The target is a DUF2187 domain-containing protein from Metabacillus, or possibly one domain of it: MHKEQPHSVTTVDYKRIDDNKCFVEVKGYDAILGSEFKGVIKFLNGEPFGDIIHPLNSSLSPDCRVFVTTYLITKYNEGEYN

The starting binder is an antibody Fv: VH: EVQLQESGPSLVKPSQTLSLTCSVTGDSITKNLWSWIRKFPGNKLEYMGYIFLNGSIYYHPSLKSRISITRDTSKNQYYLQLNSVTTEDTATYYCARWPMDYWGQGTSVTVSS VL: DIVLTQSPATLSVTPGDSVSLSCRASQSVKRGIHWYQQKSHESPRLLIKYASTLMSGIPSRFSGSGSGTDFTLSINSVETEDFGMYFCQQAFSLPYTFGGGTKLEIK

Modelled complex:
Amino acid sequence: MHKEQPHSVTTVDYKRIDDNKCFVEVKGYDAILGSEFKGVIKFLNGEPFGDIIHPLNSSLSPDCRVFVTTYLITKYNEGEYN
Amino acid sequence: EVQLQESGPSLVKPSQTLSLTCSVTGDSITKNLWSWIRKFPGNKLEYMGYIFLNGSIYYHPSLKSRISITRDTSKNQYYLQLNSVTTEDTATYYCARWPMDYWGQGTSVTVSS
Amino acid sequence: DIVLTQSPATLSVTPGDSVSLSCRASQSVKRGIHWYQQKSHESPRLLIKYASTLMSGIPSRFSGSGSGTDFTLSINSVETEDFGMYFCQQAFSLPYTFGGGTKLEIK
């Protein structure tokens, strides 16, 4: 782990329930807090929900929350969780 | 590549509403976080708020009663509206894309009677 | 709000000098400091994010260090294009806040 490590996030696993619902597990690094994180995201009708991306209650820095949310929506729209 | 450009009036009278547009090219406003920042005379910068890819919004607490940030995804534009301006709102206004690596050129707004 | 105090307010140097600009936060912001350069009539340019990560395209003579409350932007061998304003910004918590700036000017 480098001092200069940027934000990172990767998909650990996912499970499609039906056409409108899937769960995604991620892990990553918050470069502002200097700490690793894990979380589970539920997609409902193309929108992601989860503690680590919660706009008010996330344990991530605001900057990292933006990073992770953008990653998730991009992966979802690219069909990576089908 | 990604370009942001602010537009709007350069002069606004006290008690009126300041309305600015940020026009974005080279990226979609539905795929990132888009901010408004202003720079006062004397080089003081203030982060005003944002609109995020899903339409969610943040406003600086000191501005919350009179600020509005909106967007038009069909025009790839987002907007700042600041109500009830005073001379203390005189500043250069910037739009910026997260992580604030791309900024517009800035537009100077004077609030004066 | 988290207050960022930059010092000195003005730093007068000759090209070739090496300089350090200070940014101090009123509470810990961990690694959540970004540094910007702003030249006359231009928009801010992001130099450093997360205290020490140099942005692509920024000369290697720029570097950042610190964590917690005390942060430094260093310029090794100042060049004539480096004169202008430098701001720090905390990205640890909303609202994001900026320091008052350091003006780097020719002696």

The site on the target centers on a helix bearing P62, D63, R65, V66, F67, T69, T70 and I73. Loop residues E4 to H7 and A31 to L33, and strand residues E47 and P48, lie around it. The heavy chain lies along the helix, while the light chain covers the loops and the helix's first turn. Numbering runs sequentially along each chain, following no antibody scheme. All structures here, and all effects on binding, are computed rather than measured. Each variant is compared with the parent, the best design up to that point.

We begin with heavy-chain W98Y. This CDR-H3 tryptophan hydrogen-bonds to target D63 and rests against D63, V66 and F67. Predicted binding is about unchanged, so the parent stays. Tyrosine bonds to the side chain and backbone of D63, but the F67 contact and the bond from light-chain Y50 to D63 are lost. Gains and losses may cancel.

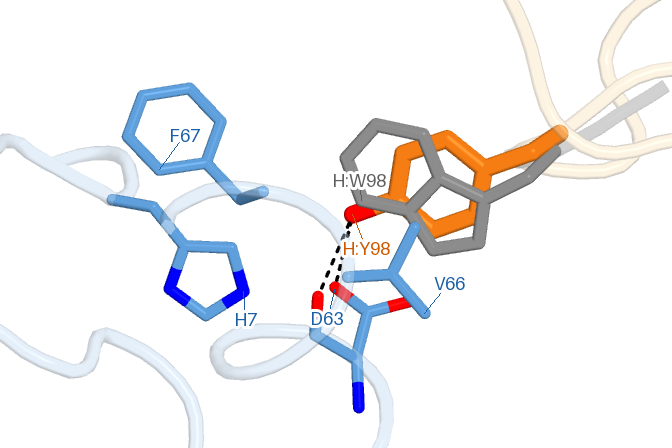
Heavy-chain W98Y, with the old side chain gray, the new one orange, and target H7, D63, V66 and F67 blue. In every panel, a dashed line is a polar contact in that particular model; the text counts only contacts that most of the models share.

Heavy-chain Y50R replaces a CDR-H2 tyrosine that hydrogen-bonds to target R65. The variant is expected to be a far weaker binder. It cannot be placed reliably on the target, though repulsion between the arginines is a plausible cause.

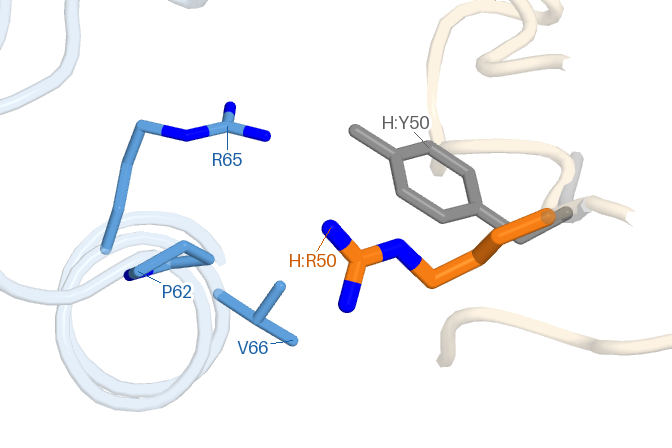
Heavy-chain Y50R, laid onto the parent's pose, near target P62, R65 and V66.

Heavy-chain W34Y changes a CDR-H1 residue with no consistent target contact. The edit is predicted to stabilize the complex and is carried forward. Tyrosine makes no lasting contact either, so contacts do not explain the gain.

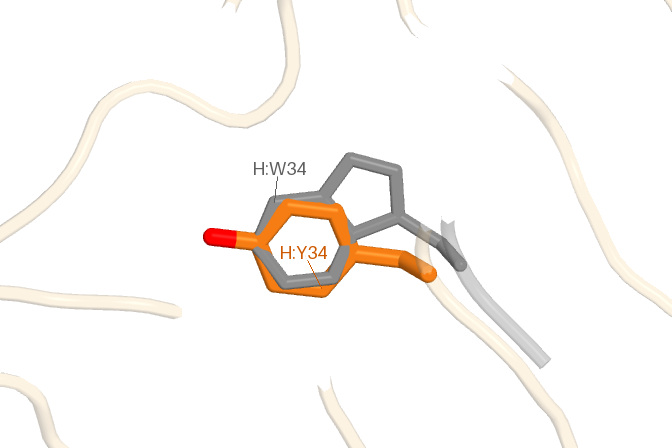
Heavy-chain W34Y, with no target residue close enough to draw.

The next variant joins heavy-chain W98F to light-chain V29I/R31K. W98 holds the helix as before. In CDR-L1, V29 grazes target I32, while R31 lies against I32, pairs with its backbone and hydrogen-bonds to target H2 and Y29. This combination is predicted to bind more weakly. I29 and K31 preserve the I32 contacts, but the H2 and Y29 bonds disappear. F98 loses target F67, and neither it nor light-chain Y50 bonds to D63. The lost polar contacts may matter, but no single edit can be blamed.

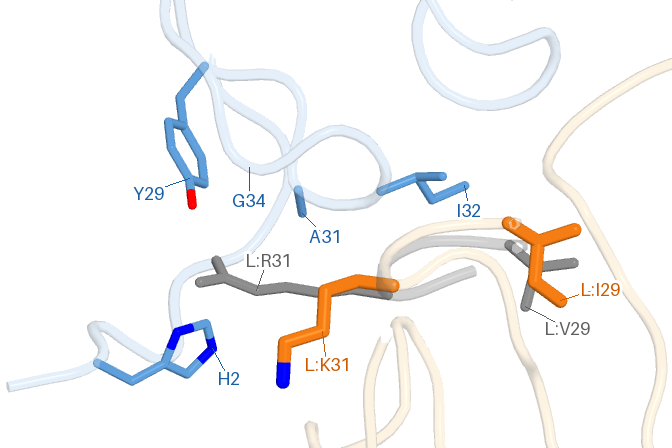
Light-chain V29I/R31K near target H2, Y29 and I32.

Heavy-chain Y50S puts serine in place of the tyrosine bonded to target R65. The edit is predicted to destabilize the complex greatly. Serine makes no lasting contact, and heavy-chain F52 leaves target V66 and T69, although heavy-chain L53 picks up T69. The tyrosine ring probably both delivers its hydroxyl to R65 and supports F52.

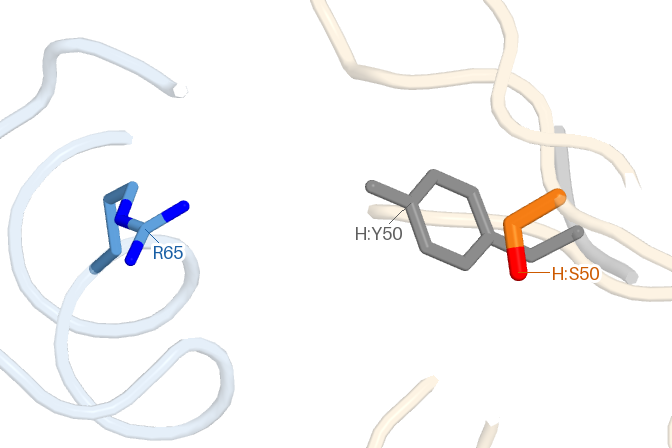
Heavy-chain Y50S beside target R65.

Now combine heavy-chain L53P with light-chain S93N/Y96F. L53, in CDR-H2, touches target T70 and I73. In CDR-L3, Y96 leans on target P62 and S93 only brushes it. A much weaker binder is expected, and no dependable model of the complex emerges. Proline might distort CDR-H2, but the edits cannot be separated.

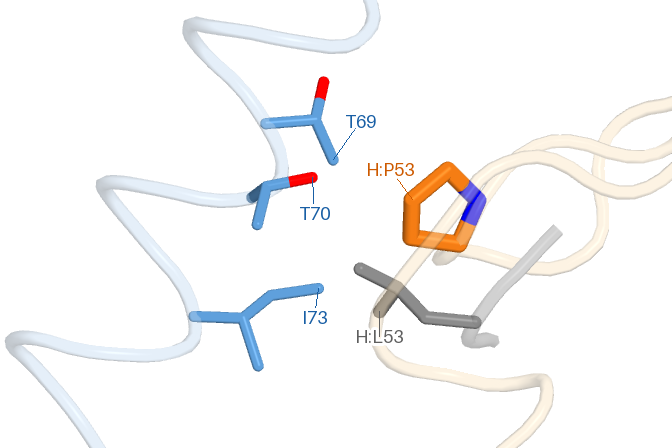
Heavy-chain L53P near target T69, T70 and I73.

Light-chain Y96Q exchanges that ring on target P62 for a flexible amide. The variant is predicted to bind far more weakly. Glutamine does not stay against the target, heavy-chain Y50 loses its bond to target R65, and light-chain R31 trades packing on target I32 for a salt bridge with E4. The ring seems to help seat both chains.

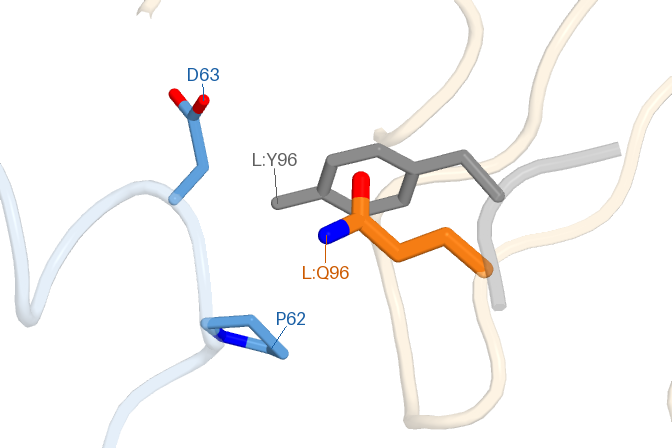
Light-chain Y96Q beside target P62 and D63.

Heavy-chain L53F comes together with light-chain Y50F/S52T. L53 meets target T70 and I73. In CDR-L2, Y50 nestles among target P6, H7, A31 and I32 and hydrogen-bonds to H7 and D63, while S52 skims E4. Together the edits are predicted to destabilize the complex severely. The pose is too uncertain for contacts to explain the loss or assign it to one edit.

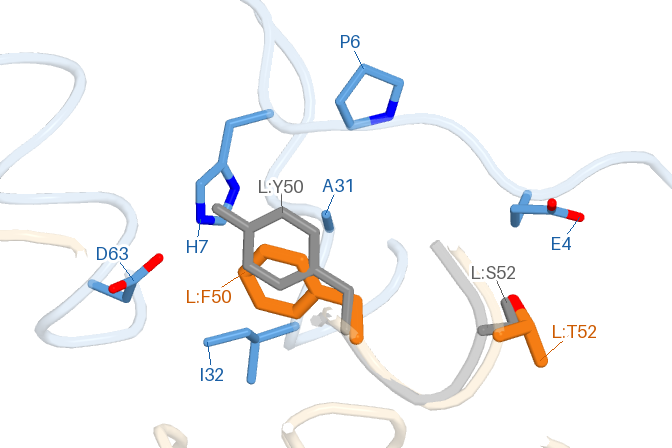
Light-chain Y50F/S52T, laid onto the parent's pose, near target E4, P6, H7, A31, I32 and D63.

Light-chain T53Y enlarges a CDR-L2 residue that just reaches target E4. This variant is expected to be a stronger binder and becomes the parent. The new ring lies against target P6, while light-chain Y50 gives up its bond to target D63. Aromatic faces pair well with proline rings, which probably accounts for the gain.

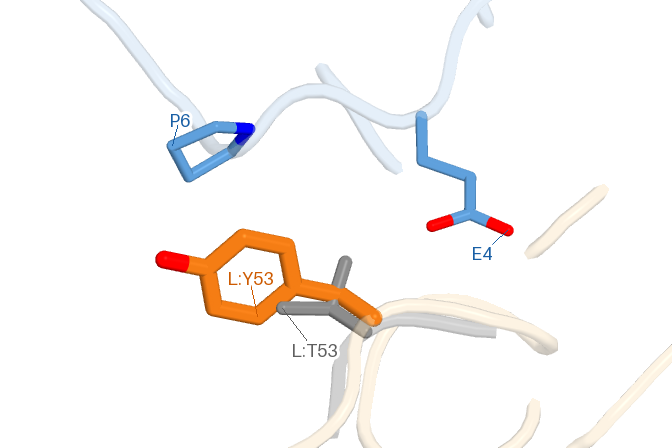
Light-chain T53Y beside target E4 and P6.

Heavy-chain L33M alters a CDR-H1 leucine resting on target V66. The variant is predicted to bind more weakly. Methionine still touches V66, so the contacts give no clear reason. Branched leucine may fit more snugly, or cost less to hold still.

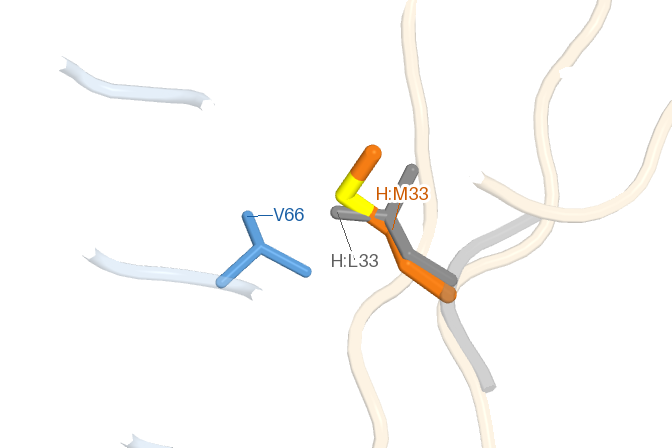
Heavy-chain L33M beside target V66.

Light-chain L94S changes a CDR-L3 leucine that sits against target P62. A far weaker binder is expected. Serine falls short of P62, and light-chain F92 loses target I32. Light-chain R31 gains a salt bridge with target E4 and light-chain Y50 regains its bond to D63, but these polar contacts apparently cannot replace the hydrophobic packing.

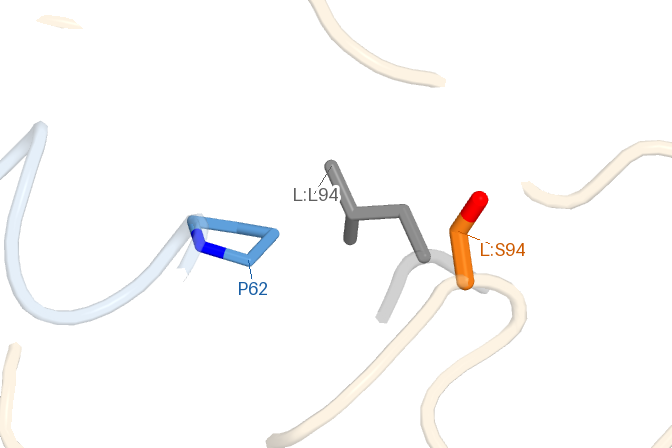
Light-chain L94S beside target P62.

Light-chain Y50F now appears alone. In this parent the tyrosine contacts target P6, H7, A31 and I32 and hydrogen-bonds to H7. The variant is predicted to bind more tightly and becomes the parent. Phenylalanine keeps the packing without the bond, so the hydroxyl may not have repaid the cost of shedding its water. The earlier loss with this edit may therefore reflect its companions or the different parent.

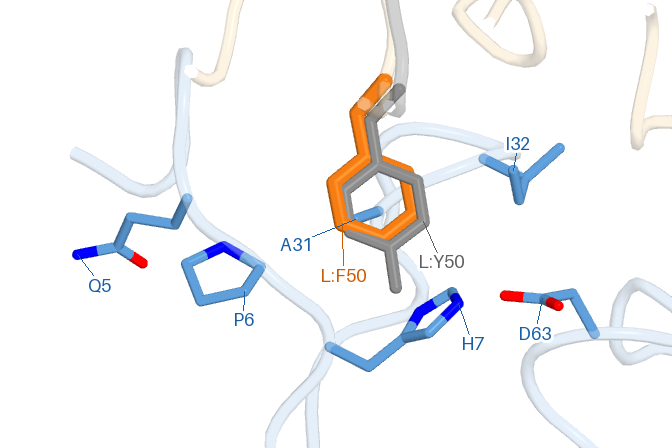
Light-chain Y50F among target P6, H7, A31, I32 and D63.

Heavy-chain W98Y returns on the new parent, where tryptophan still bonds to target D63 and covers D63, V66 and F67. Again it is expected to bind about as well, and the parent is kept. Tyrosine once more trades the F67 contact for a bond to the D63 backbone, apparently an even exchange.

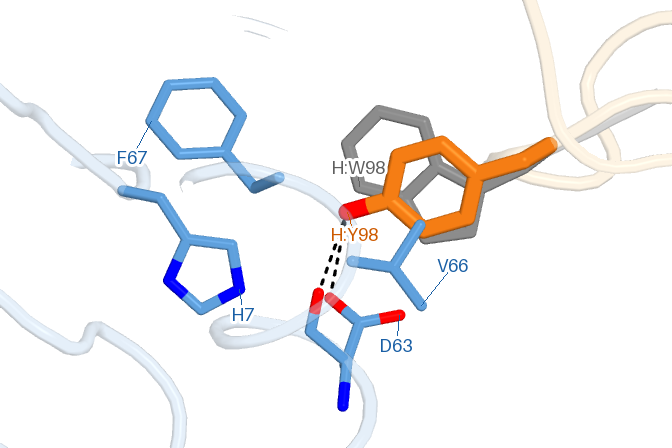
Heavy-chain W98Y near target H7, D63, V66 and F67.

Consider light-chain S52G/F92D/Y96R. S52 grazes target E4, F92 covers target I32 and L33, and Y96 rests on target P62, here also bonding to the D63 backbone. The set is predicted to destabilize the complex greatly. G52 still grazes E4, D92 only brushes I32 and P62, and R96 forms a salt bridge with D63. Despite some new packing on the target loops, heavy-chain Y50 loses R65, heavy-chain W98 loses V66 and light-chain L94 loses P62. Charged groups probably suit these nonpolar surfaces poorly, though no edit is isolated.

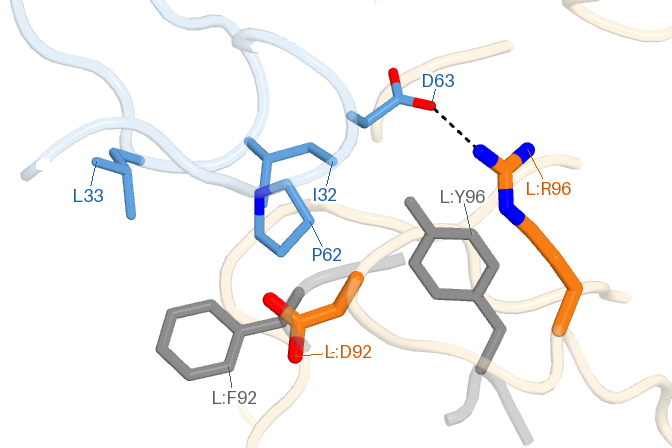
Light-chain F92D/Y96R near target I32, L33, P62 and D63.

Heavy-chain L53V/W98V is paired with light-chain Y53W. The leucine touches target T70 and I73, the tryptophan holds D63, V66 and F67, and the tyrosine lies on P6. This variant is predicted to bind much more weakly. Heavy-chain V53 meets T69 and I73, and light-chain W53 spreads over E4, Q5 and P6, but V98 keeps no regular contact and heavy-chain Y50 loses R65. Removing the ring at 98 likely contributes, although the other edits may too.

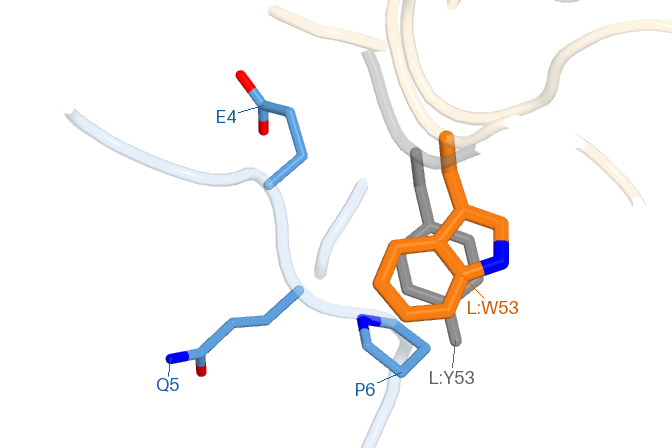
Light-chain Y53W beside target E4, Q5 and P6.

Heavy-chain W98S changes only the tryptophan on target D63, V66 and F67. The result is expected to be a weaker binder. Serine scarcely reaches D63, while light-chain Y53 adds a contact with target Q5. A small side chain presumably leaves this face of the helix uncovered.

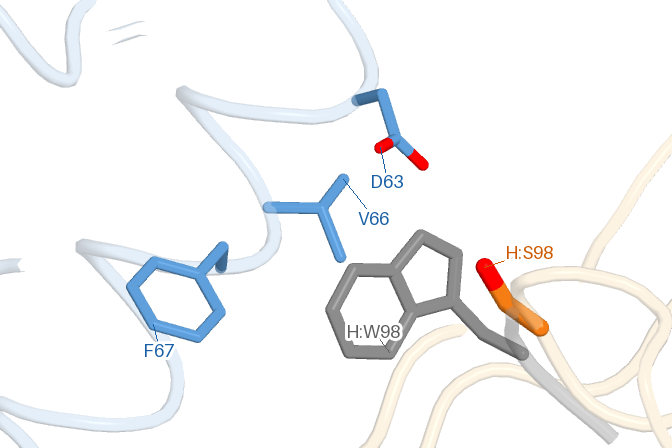
Heavy-chain W98S near target D63, V66 and F67.

Heavy-chain L53Y/W98Y is combined with light-chain F50Y. In the parent, L53 touches target T70 and I73, W98 holds D63, V66 and F67, and F50 sits among P6, H7, A31 and I32. The combination is predicted to stabilize the complex, and all three edits are carried forward. Heavy-chain Y53 spans target P48, T69 and I73. Y98 bonds to the side chain and backbone of D63, this time retaining F67, and light-chain Y50 packs as before. In addition, heavy-chain N54 hydrogen-bonds to target E47, heavy-chain F52 gains T70, and light-chain A91 meets D63. Extending CDR-H2's reach to the strand is a plausible reason, but L53Y is never tested alone.

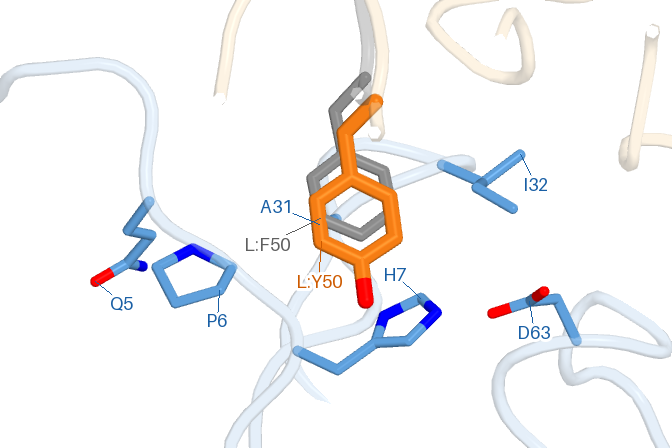
Light-chain F50Y among target P6, H7, A31, I32 and D63.

Light-chain S52N changes the serine that skims target E4. Predicted binding stays about level, and the parent is retained. Asparagine also only skims E4, as might be expected at the rim of an interface.

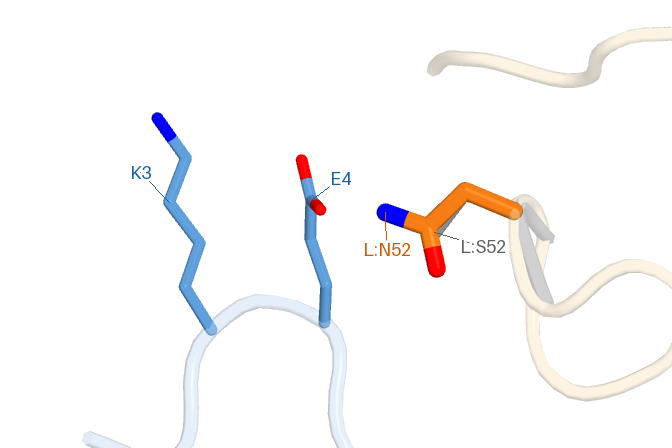
Light-chain S52N near target K3 and E4.

The best design carries heavy-chain W34Y/L53Y/W98Y and light-chain T53Y, with light-chain position 50 back at tyrosine. It is predicted to bind far more tightly than the starting Fv, and its interface is modelled with confidence.

Its sequence is: VH: EVQLQESGPSLVKPSQTLSLTCSVTGDSITKNLYSWIRKFPGNKLEYMGYIFYNGSIYYHPSLKSRISITRDTSKNQYYLQLNSVTTEDTATYYCARYPMDYWGQGTSVTVSS VL: DIVLTQSPATLSVTPGDSVSLSCRASQSVKRGIHWYQQKSHESPRLLIKYASYLMSGIPSRFSGSGSGTDFTLSINSVETEDFGMYFCQQAFSLPYTFGGGTKLEIK

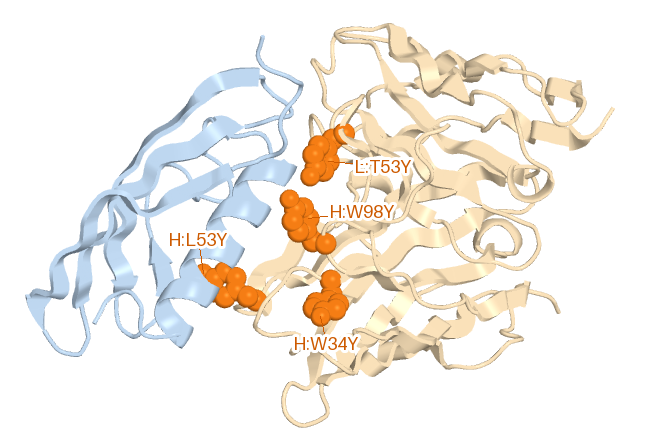
The whole final complex, with the target pale blue, the binder pale orange and the side chains that differ from the start as orange spheres.

What does this target want from a binder? Along its helix, the predictions favor heavy-chain aromatics: Y50 bonded to target R65, F52 over V66, T69 and T70, and tyrosine or tryptophan at 98, which can both cover the helix and hydrogen-bond to D63. Leucine is preferred to methionine at heavy-chain 33, against V66. The best design also reaches target P48 and E47 through heavy-chain Y53 and N54, and heavy-chain Y34 is favored for reasons the contacts do not show.

On the light chain, the predictions favor L94 and Y96 around target P62, Y53 on target P6, and phenylalanine or tyrosine at 50 between the target loops. The best design keeps light-chain R31 and F92 on target I32. The changes to avoid are arginine or serine at heavy-chain 50, small residues at heavy-chain 98, and polar or charged replacements for the side chains covering P62. Such replacements are predicted to weaken binding even when a new salt bridge appears.